Mutational analysis of a minibinder against a Vibrio bacteriophage CI repressor

The starting design was a 66-residue minibinder, modelled with its β-strands against a bacteriophage CI repressor from Vibrio, possibly one domain of that protein.

Target sequence: MNNLETQKREFNPKIKEQICGLGERLRIAIAPMSQRAFAKAWKGAGSFVSINNYVNGKSTPGIHDLIAIAQLANEDILWLLTGQNYTDNHWLQSNQCVELCLDDAMSPTLSINTPVVLEKLTPDSHLPNGIYCLESSQGRIFRRLQWDEEKQGFWLLCDNERYKPQLCQSPQVVGKAISALSPIT

Starting binder sequence: MKLEVREAPPNEPGIIEVRHRGRFVRGGAYPVRPNVLRLKYWDEKEQRLVIVYAEWRNGEWWRVPQ

Computed backbone of the complex, before any changes:
């Protein structure tokens, strides 16, 4: 025998609950409200003890109670049960994300409010000609990058002719646009 | 669509504060993909829960699509 196993038997249940599990996810799910206010809305003020016990890992709600709690909290029950989020864009590869095109600078190639799939770049990646999402002081924007060997910088081109090109030596790239999810109207 | 969010590590679940209608209100958050949190908080005026997605970008939070 060793003393480490005896010390584990004395491990505080509250600390154990705080490092994983349903209780902590319930605490997060109801956090817009106090536990007392949430209990009052759920089964009345007397249910506060039950809510507190669930959050602290001292008891586990049954299936019917968990469904009702998730509905009241406007929470994804699969996230509550598993810690996993199944409403994510799971069709994206891990190096991809989606960004909205929020102006008309790339019209007609990218219309305003078009979701665009980006491929994230590694540091020191080359920037071949193409459309990129860039960081700017006004938020994330889309531009066509074209390298200029003479000026040793990138032209930030807009497909909309009403916008002026801008020269930038080191654009802050979020990712390269690889597809667009054109709206169907 | 910049957001003001406090107490929010970008890749951890937790209790957060988000500026809504001029003041910070408490909410819950959890990551749904790298650097993106699903935020949930109470709208006292509309008496309903609000859900938004926020991406951590170079020291700032930005609203993004689900």
């Amino acid at each position: 025998m060793n003393n480490l196993e005896t010390q584990k038997r004395e491990f505080n249940p509250k600390i154990k609950e705080q490092i994983c599990g349903l209780g902590e996810r319930l605490r997060i799910a109801i956090a817009p409200m106090s536990q007392r206010a949430f209990a009052k809305a759920w089964k009345g003020a007397g249910s506060f003890v039950s809510i507190n016990n669930y959050v602290n890992g001292k008891s586990t709600p049954g299936i019917h109670d968990l469904i009702a709690i998730a509905q009241l909290a406007n929470e994804d029950i699969l996230w509550l049960l598993t810690g996993q989020n199944y409403t994510d864009n799971h069709w994206l590869q891990s190096n991809q994300c989606v960004e909205l095109c929020l102006d008309d600078a790339m019209s007609p190639t990218l219309s305003i409010n078009t979701p665009v799939v980006l491929e994230k770049l590694t540091p020191d990646s080359h920037l071949p000609n193409g459309i990129y999402c860039l960081e700017s002081s006004q938020g994330r924007i889309f531009r066509r990058l074209q390298w200029d060997e003479e000026k040793q910088g990138f032209w930030l081109l807009c497909d909309n002719e009403r916008y002026k090109p801008q020269l930038c030596q080191s654009p802050q790239v979020v990712g390269k646009a690889i597809s667009a999810l054109s709206p169907i109207t | 669509m910049k957001l003001e969010v406090r107490e929010a590590p970008p890749n951890e679940p937790g209790i957060i504060e988000v500026r809504h209608r001029g003041r910070f209100v408490r909410g819950g958050a959890y990551p749904v993909r790298p650097n993106v949190l699903r935020l949930k908080y109470w709208d006292e005026k509309e008496q309903r829960l609000v859900i938004v997605y926020a991406e951590w970008r170079n020291g700032e939070w930005w609203r993004v699509p689900q």

Binder I15 lay against target R27 and A31, and binder R26 hydrogen-bonded to the backbone of target A31 and M33. Binder Y30, R38 and K40 converged on target E75, while binder L49 covered target P32, A73 and N74. Binder E55 and R57 formed salt bridges with target R140 and E99, respectively. All structures and binding outcomes here are predictions, with no experimental measurements behind them. Each design added binder mutations to the best sequence so far, called the template.

(1) V32->A shortened a side chain resting on target N85, and E55->S removed the charge paired with target R140. Computed binding went down sharply, and the starting design remained the template. The binder could not be placed reliably. Losing either interaction may have been responsible, but the two were not tested separately.

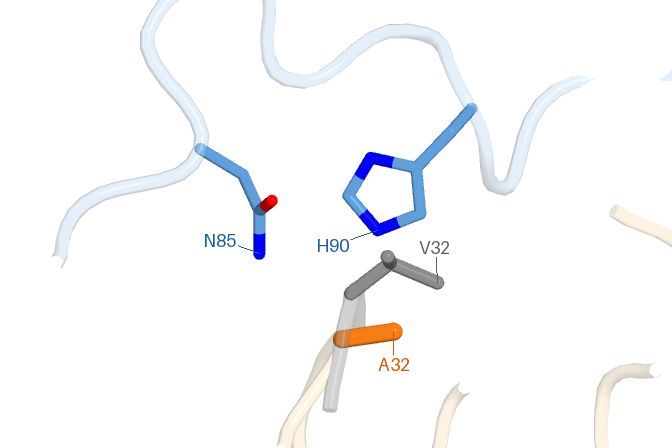
V32->A near target N85 and H90, with the old side chain in gray, the new one in orange and target residues in blue. In every panel, a dashed line is a polar contact in that particular model; the text follows the consensus of the predictions, so the two can differ.

(2) Y30->R replaced a tyrosine that hydrogen-bonded to target E75 and touched target W79. K40->S replaced a lysine that paired with target E75, touched target P32 and bonded to the backbone of target A29 and A73. Predicted affinity was higher, and this design became the template. Binder R30 retained both neighbours, forming a salt bridge with target E75 and a hydrogen bond to target N85. Binder S40 only grazed the target, while binder W42 gained contact with target P32 and binder V32 drew away from target N85. Position 30 may be the better place from which to supply a positive charge.

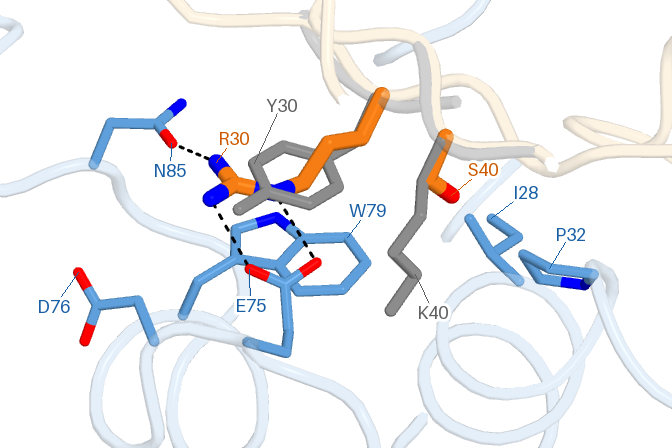
Y30->R and K40->S with target P32, E75, W79 and N85, the old binder overlaid on the new pose.

(3) S40->K restored lysine where serine had brushed target I28 and P32, and W61->F changed a ring lying against target F11. The pair was predicted to weaken binding and was dropped. Binder K40 regained its backbone hydrogen bonds but not its salt bridge, and binder F61 still met target F11. The binder shifted, separating its I15 from target R27 and I28 and its W42 from target P32. Those losses may have outweighed the added bonds.

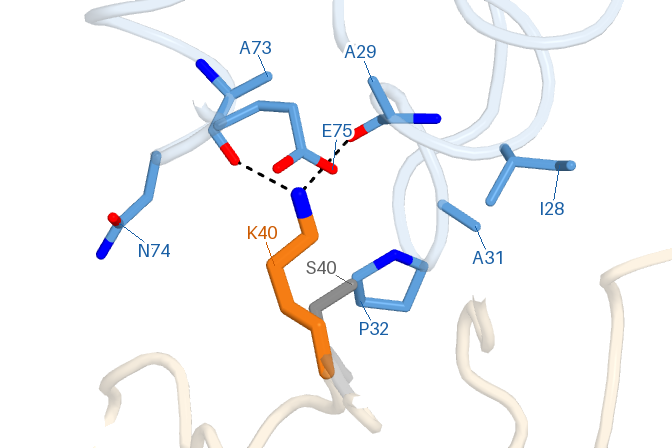
S40->K among target A29, P32, A73 and E75.

(4) P31->I altered a proline that touched target K16 and bonded through its backbone to target N85. S40->T enlarged the serine near target I28 and P32. Computed binding went down, so the template was retained. Both new residues kept their predecessors' contacts, and only binder P13 lost a partner, target Q18. The contacts did not clearly explain the decline.

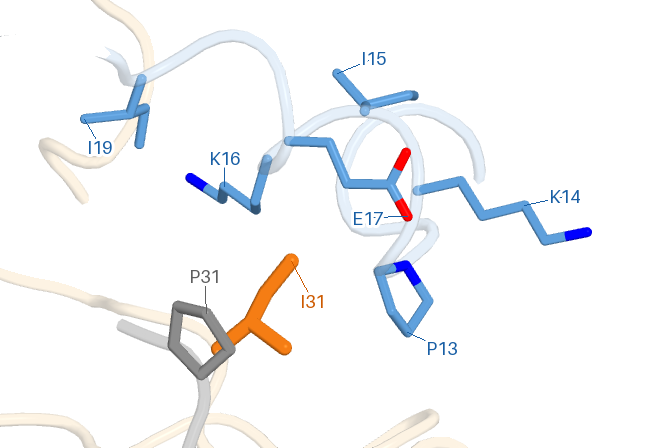
P31->I beside target I15, K16 and I19.

(5) I16->L changed a residue in contact with target F11, and Y41->L changed one that skimmed target P32. By the model, this design was less likely to bind, and it was not kept. Binder L16 had no consistent partner. In the shifted pose, binder I15 traded target R27 and I28 for target A31, and binder L49 left target N74. The mutations may have changed how the sheet was seated.

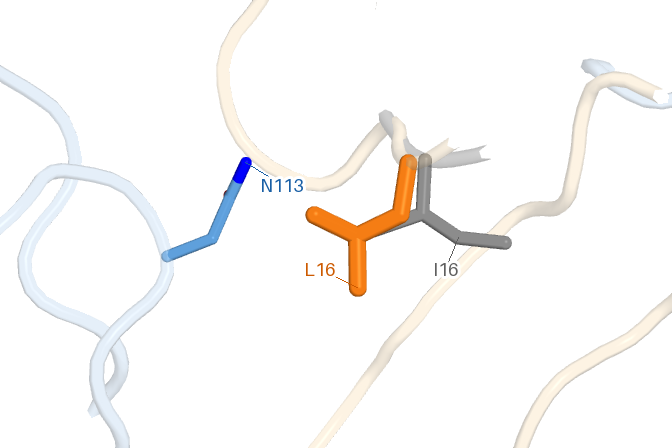
I16->L with target N113, the old binder overlaid on the new pose.

(6) G28->V added a side chain close to target I28, A31 and P32, while I51->Y enlarged a residue resting on target N74. Predicted affinity was much lower, and both mutations were discarded. No dependable pose emerged. Glycine lets a strand approach another surface closely, so valine may have obstructed docking, although the tyrosine could also have crowded the interface.

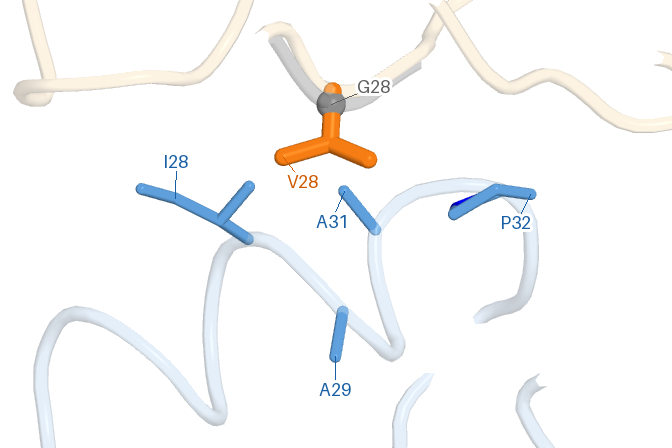
G28->V near target I28, A31 and P32, the variant superposed on the earlier pose.

(7) R30->E reversed the charge of the residue contacting target E75, W79 and N85. P31->V replaced the proline beside target K16 and N85. Computed binding fell steeply, leaving the template in place. The model found no convincing arrangement of the complex. Repulsion between binder E30 and target E75 was a plausible cause, though both designs lacking the proline had now fared poorly.

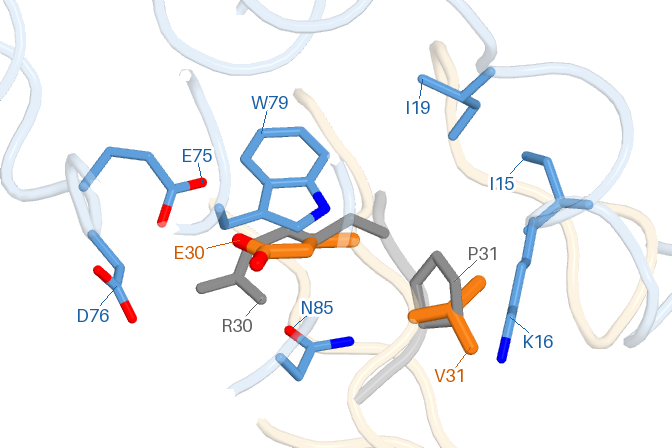
R30->E and P31->V with target K16, E75, W79 and N85, the variant superposed on the earlier pose.

(8) N11->E changed a loop residue in marginal contact with target R9, and G59->Y changed a loop glycine with no regular target partner. These mutations were predicted to weaken binding greatly and were not carried forward. The pose was uncertain, and the earlier contacts offered little explanation. Glycine permits backbone angles that tyrosine disfavors, so the binder's own loop may have been strained.

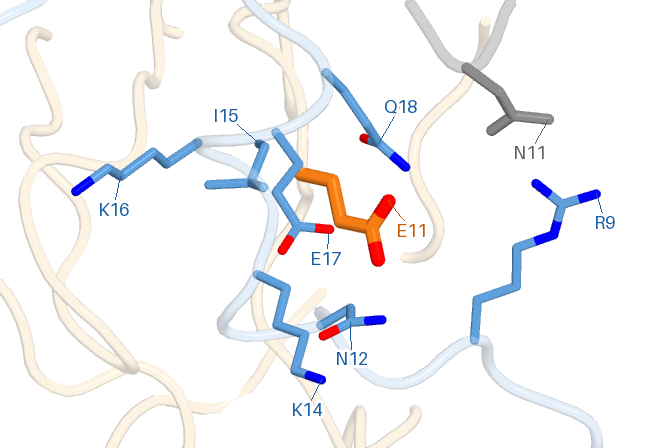
N11->E near target R9, N12 and K14, the variant superposed on the earlier pose.

(9) E7->D shortened a loop residue touching target F11. R38->M replaced an arginine that paired with target E75 and hydrogen-bonded to the backbone of target N74. Predicted affinity was about the same, and the template was kept. Binder D7 made no lasting contact, and binder M38 only brushed the arginine's partners. The pose shifted, and binder E12 also lost a salt bridge with target R27. Binder R38 thus appeared dispensable here, perhaps because binder R30 still offered a positive charge nearby.

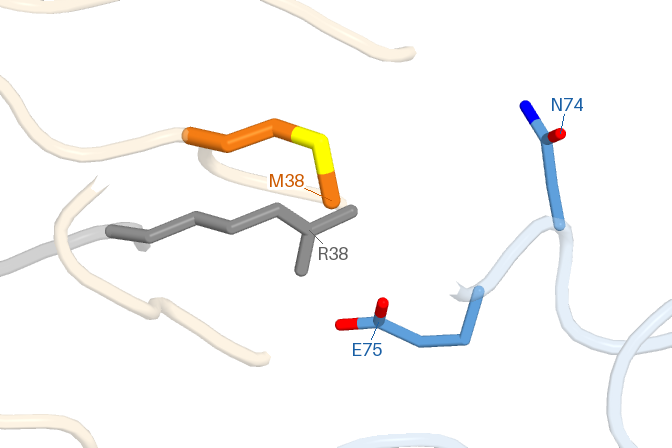
R38->M beside target N74 and E75.

(10) G28->I and A29->I enlarged adjacent strand residues. The glycine had lightly touched target I28, A31 and P32, and the alanine had rested on target F11. The design was far less likely to bind, by the model, and was set aside. It could not be docked with confidence. As in design 6, a branched side chain at binder position 28 may have lacked room, but neither design isolated that change.

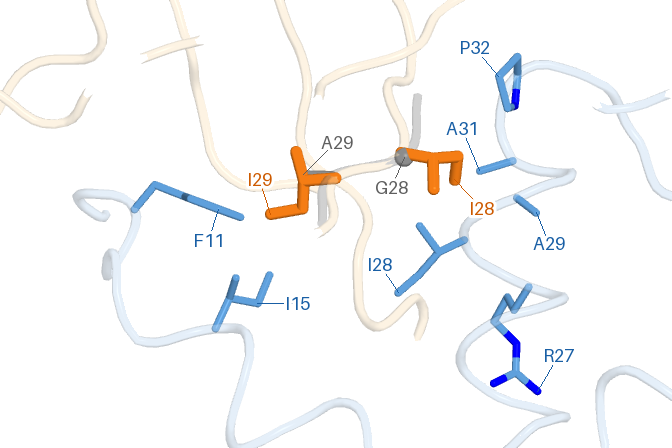
G28->I and A29->I with target F11, I28, A31 and P32, the variant superposed on the earlier pose.

(11) V32->L lengthened a residue by then only loosely associated with target N85, T87 and D88. W42->M replaced a ring lying on target P32. Computed binding went up, making this the new template. In an adjusted pose, binder M42 reached both target P32 and M33, whereas binder L32 merely grazed target T87. Flexible methionine may have fitted this nonpolar loop better than rigid tryptophan, although the leucine could also have contributed.

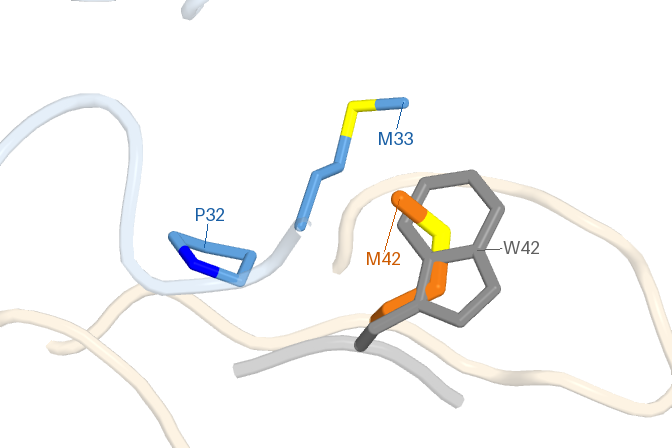
W42->M beside target P32 and M33.

(12) I15->V trimmed a side chain lying against target R27 and I28, and G27->S added one close to target A31 and P32. Predicted affinity was lower, and neither mutation was adopted. Binder V15 contacted target R27 and A31, while binder S27 scarcely reached target A31. The binder moved, and its R26 lost the hydrogen bond to the backbone of target M33. Either mutation might have displaced that arginine.

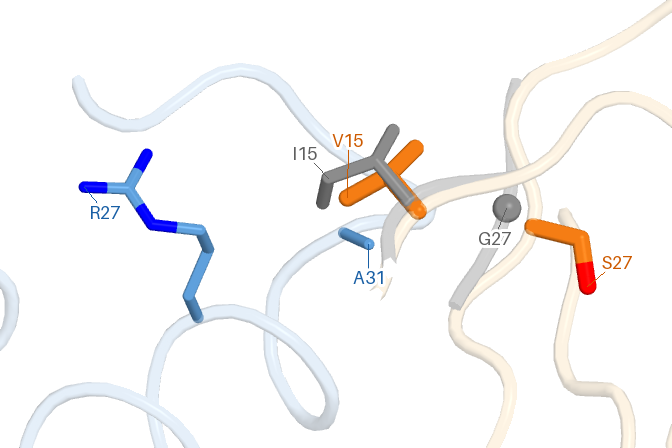
I15->V and G27->S with target R27 and A31, the old binder overlaid on the new pose.

(13) R30->L and R38->E replaced both arginines paired with target E75. The first had also lain against target W79, and the second had bonded to the backbone of target N74. Computed binding went down by a wide margin, and the template stood. No reliable pose was obtained. Removing both positive charges and adding a negative one probably left this face of the binder repelling target E75.

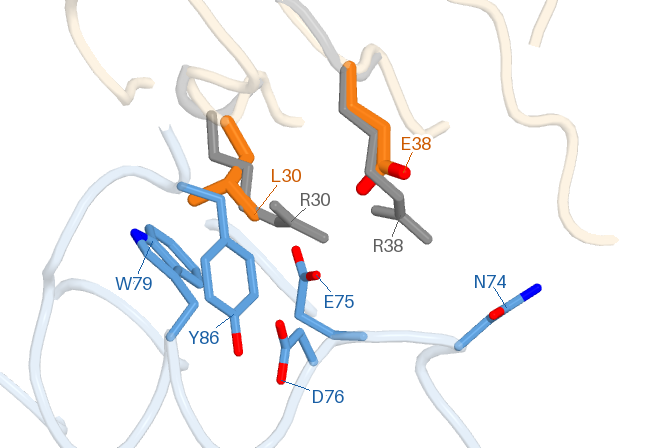
R30->L and R38->E with target N74, E75, D76 and W79, the variant superposed on the earlier pose.

(14) G14->F placed a ring where glycine had just reached target I28, and R38->S removed the arginine bonded to target N74 and E75. Predicted affinity was far lower, and the design was rejected. In a shifted pose, binder F14 contacted target K16, I19 and I28, and new contacts appeared elsewhere, but binder S38 had no stable partner. Extra contacts therefore did not ensure a better prediction. Since design 9 tolerated methionine at position 38, displacement by the ring or the small size of serine seemed likelier causes than charge loss alone.

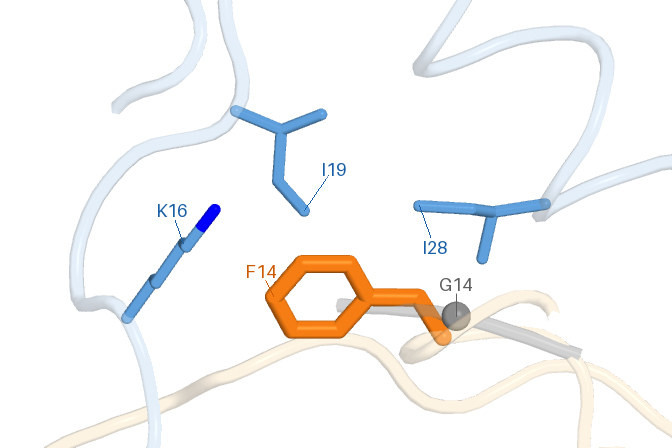
G14->F with target K16, I19 and I28, the old binder overlaid on the new pose.

(15) E7->N neutralized a loop residue that had no persistent target contact in this template. L49->I moved the branch point of a side chain touching target P32 and N74. The pair was predicted to strengthen binding and was adopted. As the binder resettled, its I49 contacted target P32, M33, A73 and N74 and formed a backbone hydrogen bond to the last. Binder R38 and I51 gained packing against target E75 and N74, respectively. Isoleucine favors strand conformations and may have improved the fit, though removal of the loop charge could also have helped.

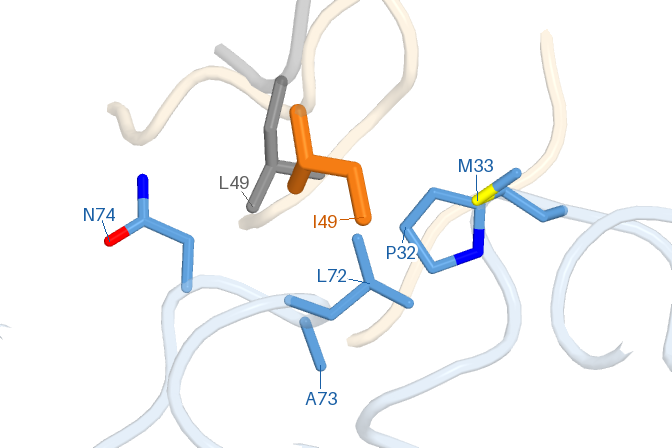
L49->I with target P32, M33, A73 and N74, the old binder overlaid on the new pose.

Design 15 was the best overall, with a confidently modelled interface and much higher predicted affinity than the start. It carried E7->N, Y30->R, V32->L, K40->S, W42->M and L49->I.

Final binder sequence: MKLEVRNAPPNEPGIIEVRHRGRFVRGGARPLRPNVLRLSYMDEKEQRIVIVYAEWRNGEWWRVPQ

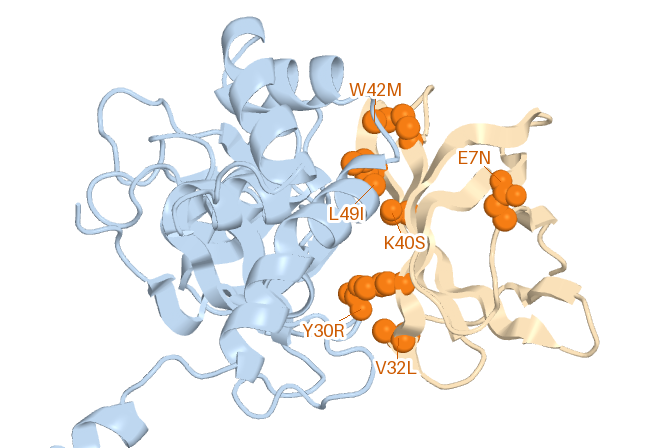
The final complex, with the target in pale blue, the binder in pale orange and side chains that differ from the start as orange spheres.

Overall, the predictions favored positive charge facing target E75, beside nonpolar side chains fitted to target P32 and M33. Arginine at binder position 30 supplied charge and lay against target W79, supported by binder R38, which seemed more replaceable. Methionine at binder position 42 and isoleucine at 49 covered the nonpolar loop. Binder I15 contacted target R27 and A31, binder I51 met target N74, and binder R26 hydrogen-bonded to the backbone of target A31 and M33. The favored designs kept serine at binder position 40, proline at 31 and glycine at 14, 27, 28 and 59. The predictions argued against acidic residues facing target E75 and against added bulk at those glycines. Because mutations were made in pairs, each single-position preference remains an inference.